The target is a DUF5069 domain-containing protein from the Terrabacteria group.

Target sequence, possibly one domain of the protein: MSPENNSSSEEEFQPRPRDLVIGGIPWIARMSDKARAKANGSIGEYIYPCPVDRRVLAELGISAEEFLAMSVQVETDAALVEQVRERRQNPPEAVDA

Starting nanobody, numbered sequentially along the chain: QVQLVESGGGLVQAGGSLRLSCAASGATSRLVAMTWFRQAPGKEREFVAAVVLKVDGTTYLPSVKGRFTISRDNAKNTVYLQMSSLKPEDTAVYYCGGRILTGRYIRYGYDYWGQGTQVTVSS

Backbone model:
Amino acid sequence: MSPENNSSSEEEFQPRPRDLVIGGIPWIARMSDKARAKANGSIGEYIYPCPVDRRVLAELGISAEEFLAMSVQVETDAALVEQVRERRQNPPEAVDA
Amino acid sequence: QVQLVESGGGLVQAGGSLRLSCAASGATSRLVAMTWFRQAPGKEREFVAAVVLKVDGTTYLPSVKGRFTISRDNAKNTVYLQMSSLKPEDTAVYYCGGRILTGRYIRYGYDYWGQGTQVTVSS
């Protein structure tokens, strides 16, 4: 009868699929969607950083806070990929151990 | 509409320090982040640093990491850029930017820009 009972697509946040790969790097498309949603106050029931996000961030050498800021600042997936690649080539110097 | 006003620029010797401020006014509640960009004569505008306003998050241009610190004072709607160990190549007009994320999936943003403040680092 009426499909109009579904209003979620306009008002509810939903990140891109778990298996989407950008720039040869899995997960960061989905993770960046969640990071921007958290920064915007619209993340809903999703969690950033979730346990998978934490594992991916550790592998990339990027903190959850910095990845969130990168995600907000870039305008495209390509720009995000470039920042992630640059960070992997220039990992942060350990000052306090 | 959001208005951004930079201040704190000036002339400083190499190795010196400056603190830039950017005051935001108007409809600021939708701002998600504030940024600093710079533009030297004959060069393209360059991202310097960003701070997220509602949660923890900062990111920096690699060449300024460890020398510049961005911070915020939400009570004053003001963001600061503390610059230290300044080099002549840091000479530029520094612009404050503000970002709003909008759209169905919060992937689109709008940028607001200030008028800029001059930083000159002499050798």

All structures and binding outcomes here are computational predictions, and none has been measured.

The first round makes the replacement D56P in the binder's CDR2, which is predicted to boost binding. The aspartate only grazes target E65 and L68, whereas proline rests against E65. Removing a negative charge beside a glutamate may help, as may stiffening the loop. This variant becomes the template, the design on which further replacements are made.

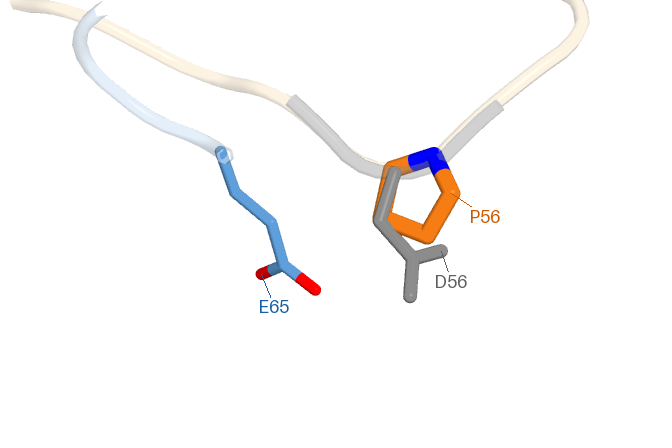
D56P beside target E65, with the old side chain in gray, the new one in orange and target residues in blue. Dashes in these pictures mark polar contacts in a single prediction; a bond that most other predictions lack is treated as absent in the text.

Round 2 combines G57E in CDR2 with R99G, Y105S and Y108N in CDR3, and predicted binding diminishes sharply. The variant cannot be placed reliably on the target. In the template, R99 hydrogen-bonds to the target backbone at V72, Q73 and V74 and forms a salt bridge with E75, which glycine cannot do. The new glutamate might also repel target E65, but no single cause is isolated.

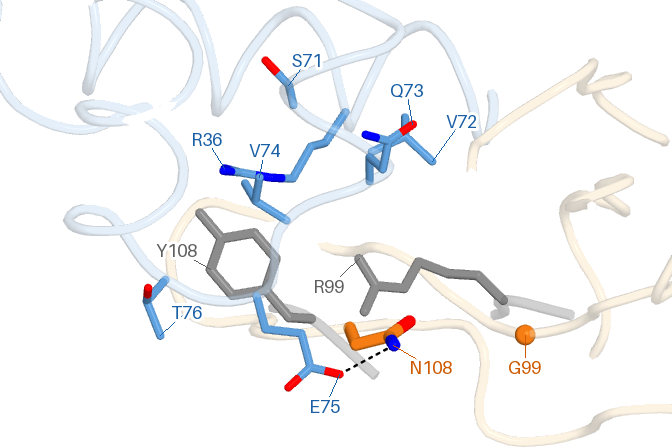
Y108N and R99G with target R36 and the stretch from S71 to T76.

In round 3, A33V, P56V, G57L and Y105R are together predicted to diminish binding greatly. The binder's L57 reaches target E65 and L68, but position 56 lets go of E65 and V55 loses A39 and L68. In CDR3, R105 lies against the similarly charged target R16. Both the rearranged CDR2 and charge repulsion could contribute.

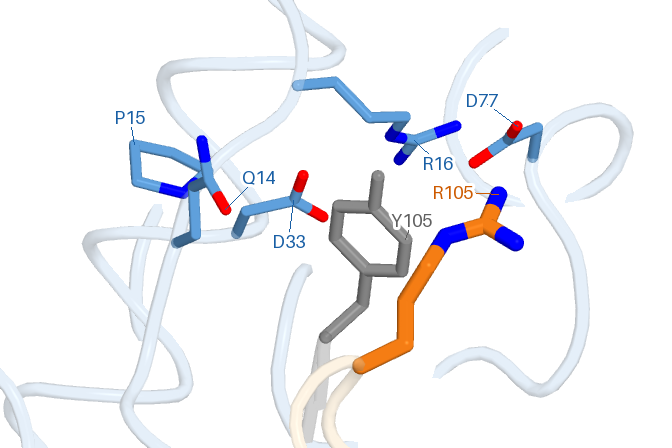
Y105R with target Q14, P15, R16, D33 and D77.

Round 4 tries V32Y alone in CDR1, and a steep fall in binding is predicted. Valine touches target N40, and tyrosine extends to A39 and V72 as well. The added contacts do not explain the loss, though the ring may be too bulky to sit comfortably between these helical residues.

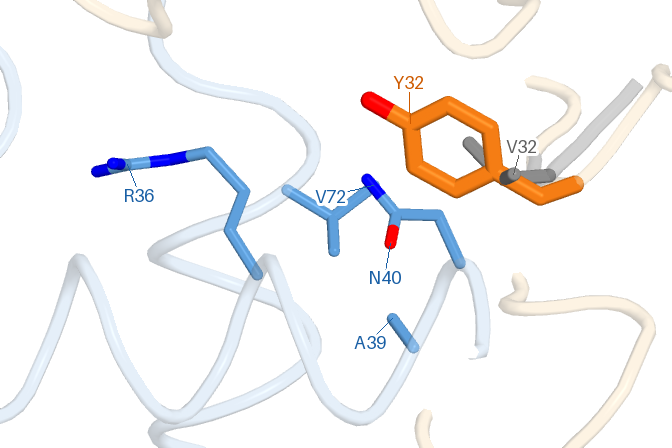
V32Y among target R36, A39, N40 and V72.

R99Y, in round 5, is predicted to diminish binding. Tyrosine merely brushes target V72 and Q73, giving up the arginine's hydrogen bonds and its salt bridge to E75, while binder I106 loses packing against R36. Backbone carbonyls are often exposed where a helix ends, as here, and arginine's positive, hydrogen-donating tip probably suits them better than a ring.

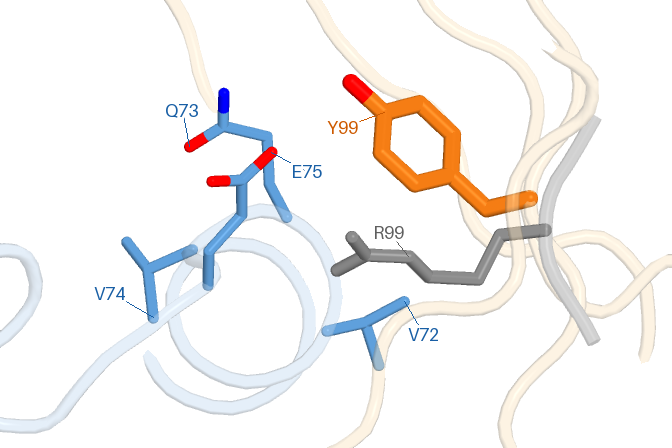
R99Y beside target V72, Q73, V74 and E75.

Round 6 tests T102V in CDR3, which leaves predicted binding about the same. Neither side chain keeps a lasting contact with the target, so exchanging a hydroxyl for a methyl seems to matter little. The template keeps T102.

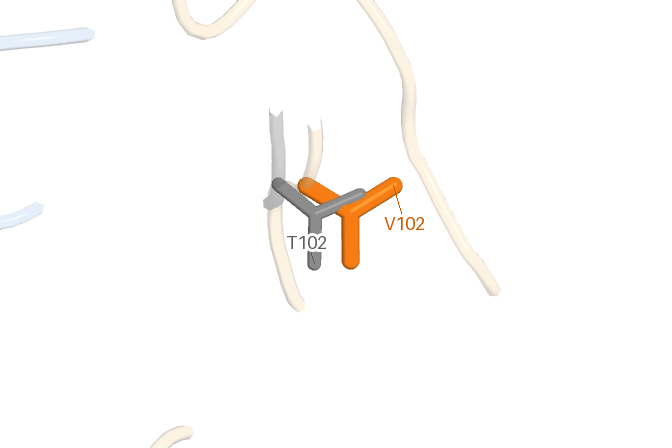
T102V, with no target residue near enough to be drawn.

Round 7 brings together P56D, T102S, Y105T and I106G, and the set is predicted to diminish binding severely. No dependable complex emerges. P56D undoes the first round's gain, and I106G removes a side chain that lies against target R36 and N40. Both are plausible costs, although their shares are unknown.

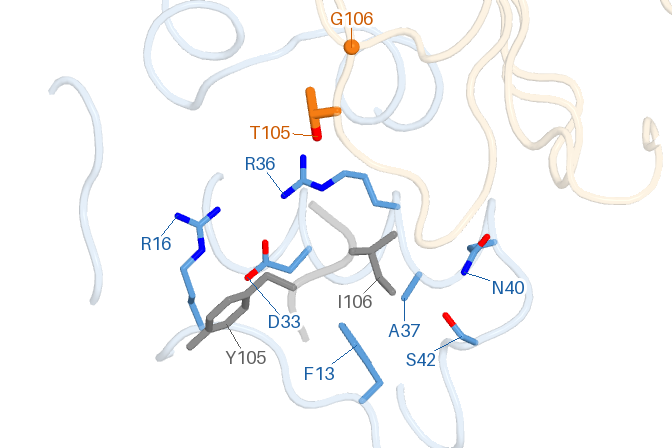
I106G and Y105T, laid onto the template's pose, near target F13, R16, D33, R36, A37, N40 and S42.

With R104A in round 8, binding is predicted to hold steady. This CDR3 arginine only skims target F13 and Q14, while alanine nestles against F13 and A37 and makes a backbone hydrogen bond to R36. The closer fit brings no net benefit, so R104 stays.

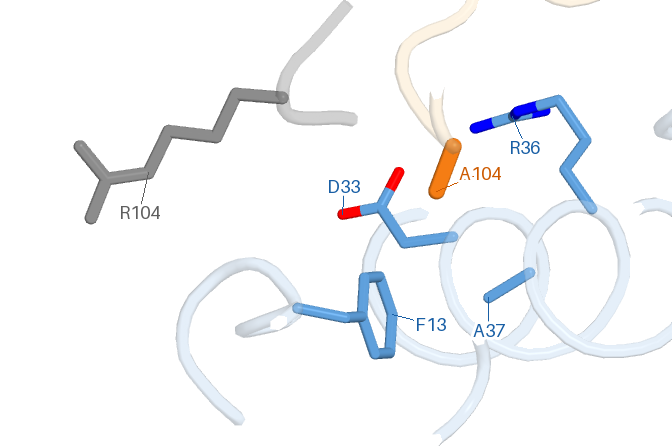
R104A near target F13, D33, R36 and A37, with the old binder laid onto the new pose.

Round 9 introduces P56S, G57S, Y105F and Y110R, which are predicted to diminish binding heavily. The variant's position on the target is uncertain. The set removes the proline beside target E65 and the CDR3 tyrosine, Y110, that hydrogen-bonds to the backbone of target Q73. Even conservative-looking changes such as G57S and Y105F cannot be judged separately here.

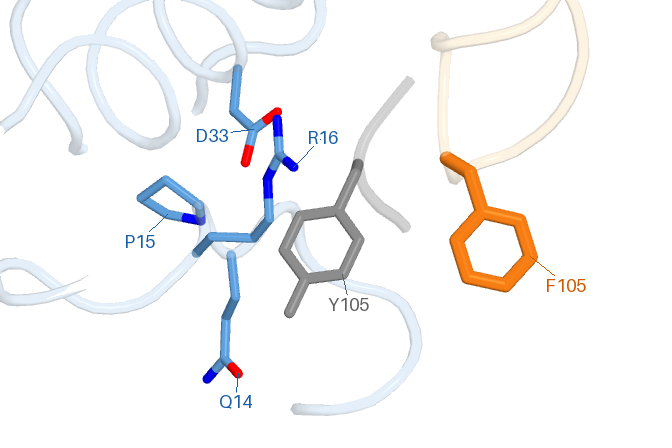
Y105F near target Q14, P15, R16 and D33.

Y108F follows in round 10, with essentially no change in predicted binding. In the template, this CDR3 tyrosine hydrogen-bonds to target R36 and D77 and lies against R36, V74, E75 and T76. Phenylalanine holds none of these consistently, which suggests that they add little. The replacement is not kept.

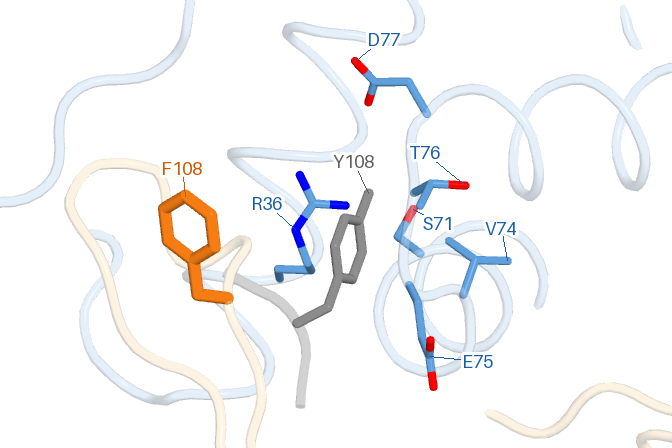
Y108F with target R36, S71 and V74 through D77.

Round 11 removes that side chain altogether with Y108G, and predicted binding again stays about level. Glycine retains only a faint contact with target E75. The ring therefore appears dispensable, showing that a residue can look well connected in a model and still contribute little. The template is unchanged.

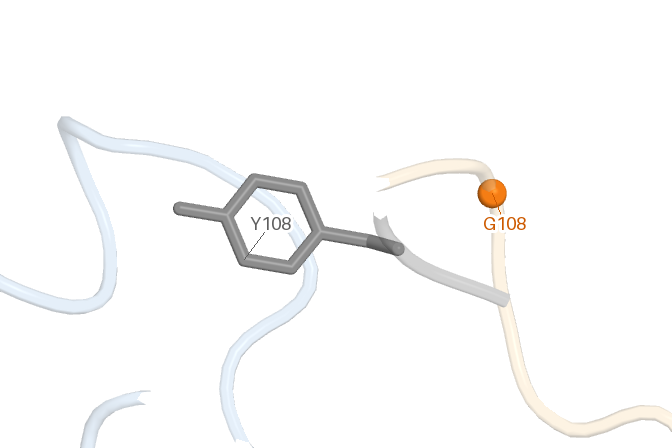
Y108G, with the old binder laid onto the new pose and no target residue near enough to be drawn.

In round 12, T59Y, L101K, Y108N and Y110I are predicted to diminish binding by a wide margin. In CDR2, T59 hydrogen-bonds to target E66 and fits against A69 and M70, but the binder shifts and Y59 meets K38, A39 and L68 instead. Position 101 leaves target R36 and N40, and position 110 loses its bond to Q73. Given the tolerance at 108, the other replacements are likelier causes.

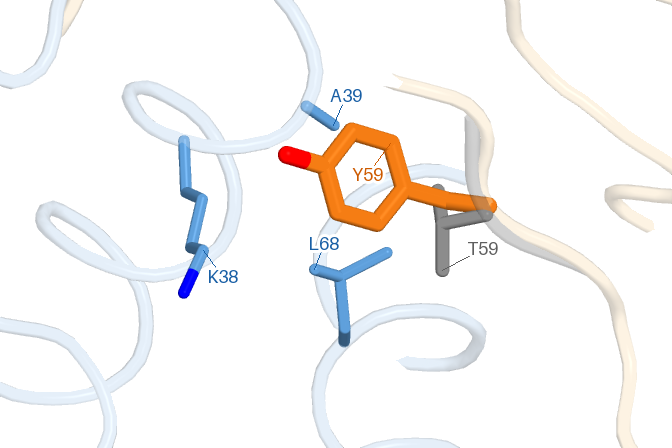
T59Y beside target K38, A39 and L68, with the old binder laid onto the new pose.

A33D, P56F, G57I and I106F make up round 13, for which a large loss of binding is predicted. The binder settles differently, with position 106 moving from target R36 and N40 to V72, and F47 and A50 leaving target Q73. Its D33 also places a charge against the nonpolar V72. That mismatch or the added bulk may disturb the fit.

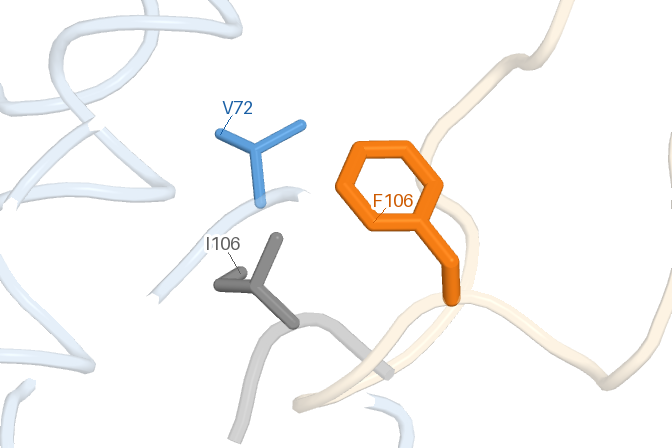
I106F beside target V72, with the old binder laid onto the new pose.

Round 14 makes the single CDR2 replacement V52K, which is predicted to diminish binding drastically. Valine sits against L68 and A69 on a target helix, whereas the lysine variant finds no convincing bound arrangement. A long, charged side chain is probably hard to bury on this hydrophobic patch.

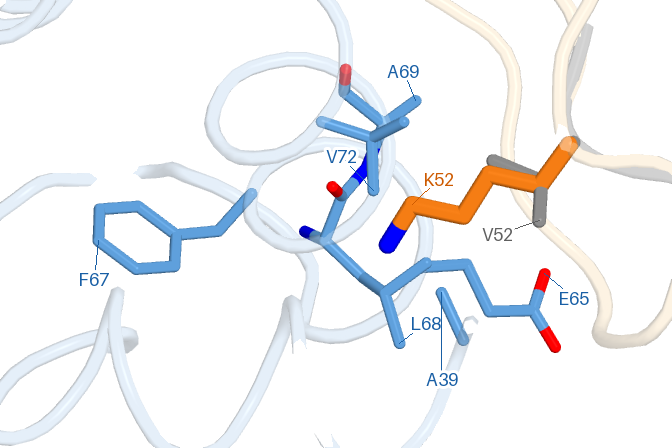
V52K, laid onto the template's pose, among target A39, E65, F67, L68, A69 and V72.

Round 15 combines K54S, T58R, I106L and Y108F, and predicted binding diminishes. Leucine at 106 preserves the contacts with target R36 and N40 and adds A37, while positions 54 and 58 remain marginal. However, the binder shifts, so that V52 trades target L68 for V72 and Q73, and F47 and A50 lose Q73. That displacement may account for the loss.

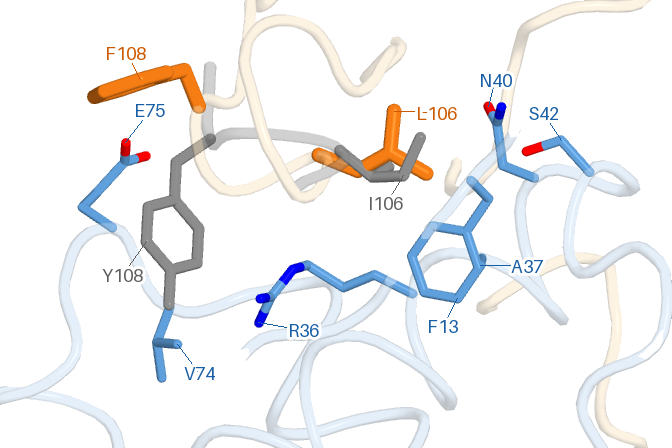
I106L and Y108F with target F13, R36, A37, N40, S42, V74 and E75.

In round 16, A33I, L101A, Y108P and G109S are predicted to boost binding. In CDR1, where alanine hardly reaches target V72, isoleucine lies against both V72 and Q73. In CDR3, A101 gives up the leucine's packing against target R36 and N40, and P108 and S109 only graze E75. Meanwhile, binder G103 and R104 gain backbone hydrogen bonds to N40, and R104 reaches target E11. Better filling at 33 and a reshaped CDR3 may both help, but neither is tested alone. All four replacements enter the template.

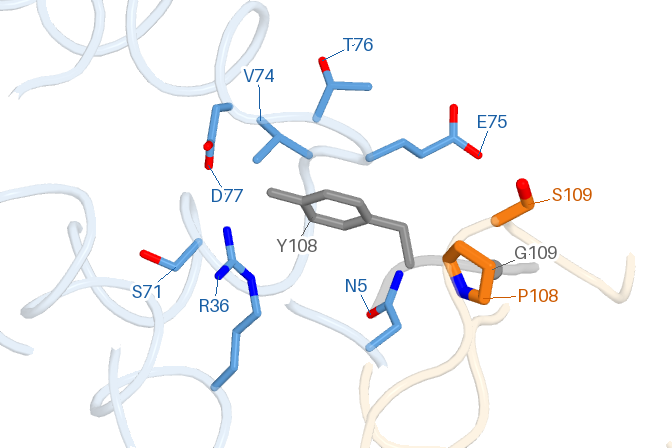
Y108P and G109S with target N5, R36, S71 and V74 through D77.

Round 17 applies R99A to this template and is predicted to diminish binding. Alanine cannot make the arginine's hydrogen bonds to the backbone of target V72 and V74, and binder G103 and R104 lose their bonds to N40 too. As with R99Y, contacts elsewhere in CDR3 suffer, suggesting that the arginine also helps position the loop.

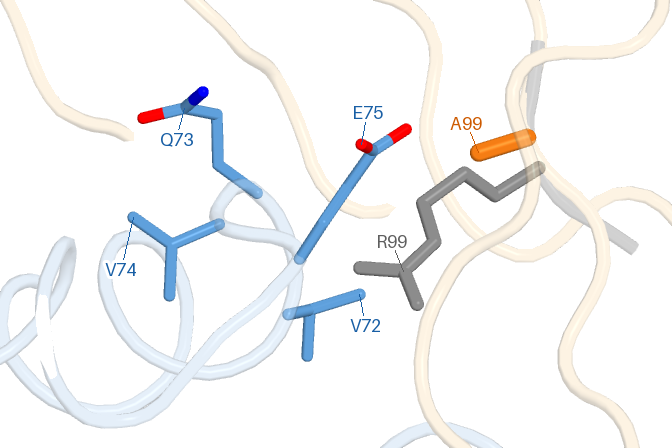
R99A beside target V72, Q73, V74 and E75.

Round 18 tries V52T, T58I, P108G and S109T, and the prediction is greatly diminished binding. Threonine at 52 fails to hold target L68 and A69. The binder moves, breaking T59's hydrogen bond and K65's salt bridge, both to target E66, while positions 108 and 109 still only skim E75. A polar group at 52 would fit the lesson of V52K, although it is not isolated here.

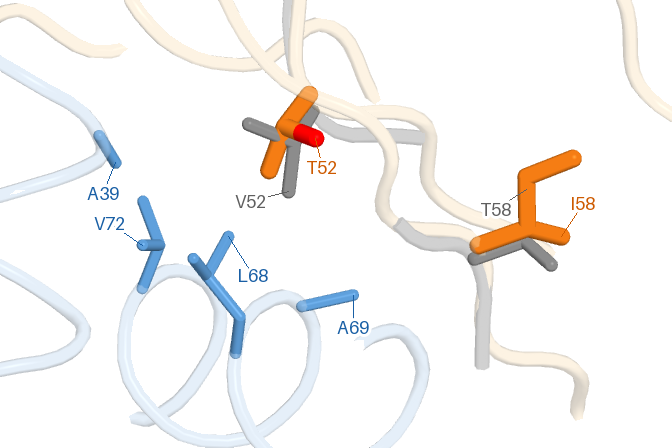
V52T and T58I near target A39, L68, A69 and V72.

The best design is the template from round 16, carrying A33I, D56P, L101A, Y108P and G109S. Its modelled interface is confident, and it is predicted to bind far better than the starting nanobody.

Final sequence: QVQLVESGGGLVQAGGSLRLSCAASGATSRLVIMTWFRQAPGKEREFVAAVVLKVPGTTYLPSVKGRFTISRDNAKNTVYLQMSSLKPEDTAVYYCGGRIATGRYIRPSYDYWGQGTQVTVSS

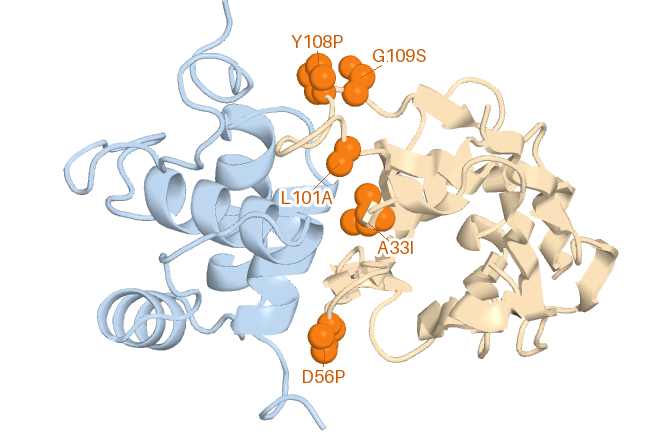
The final complex, with the target in pale blue, the binder in pale orange and side chains that differ from the start as orange spheres.

Against this target, the predictions favor compact nonpolar side chains along the helix from E65 to Q73. The binder's V52 and V55 cover target L68, with A69 and A39 alongside, and I33 meets V72 and Q73, supported by F47 and A50 at Q73. Proline is preferred to aspartate at binder position 56, beside target E65.

Polar contacts flank this patch. The best supported is the binder's R99, which donates hydrogen bonds to the target backbone at the helix end and outperforms both tyrosine and alanine. Nearby, binder Y110 bonds to target Q73 and E75. At the other side, binder T59 bonds to target E66 and R87, and K65 pairs with E66. CDR3 also holds target N40 through G103 and R104, and R36 and V72 through I106. These other contacts appear in the final model, but their individual worth is not established.

The predictions argue against lysine, and possibly any polar residue, at binder position 52, against a bulky tyrosine at 32, and against giving up R99. Every set that alters G57 or Y105 fares badly, though neither is changed alone. Position 108 needs no aromatic ring and 102 accepts a similar-sized replacement, so these offer the most apparent freedom.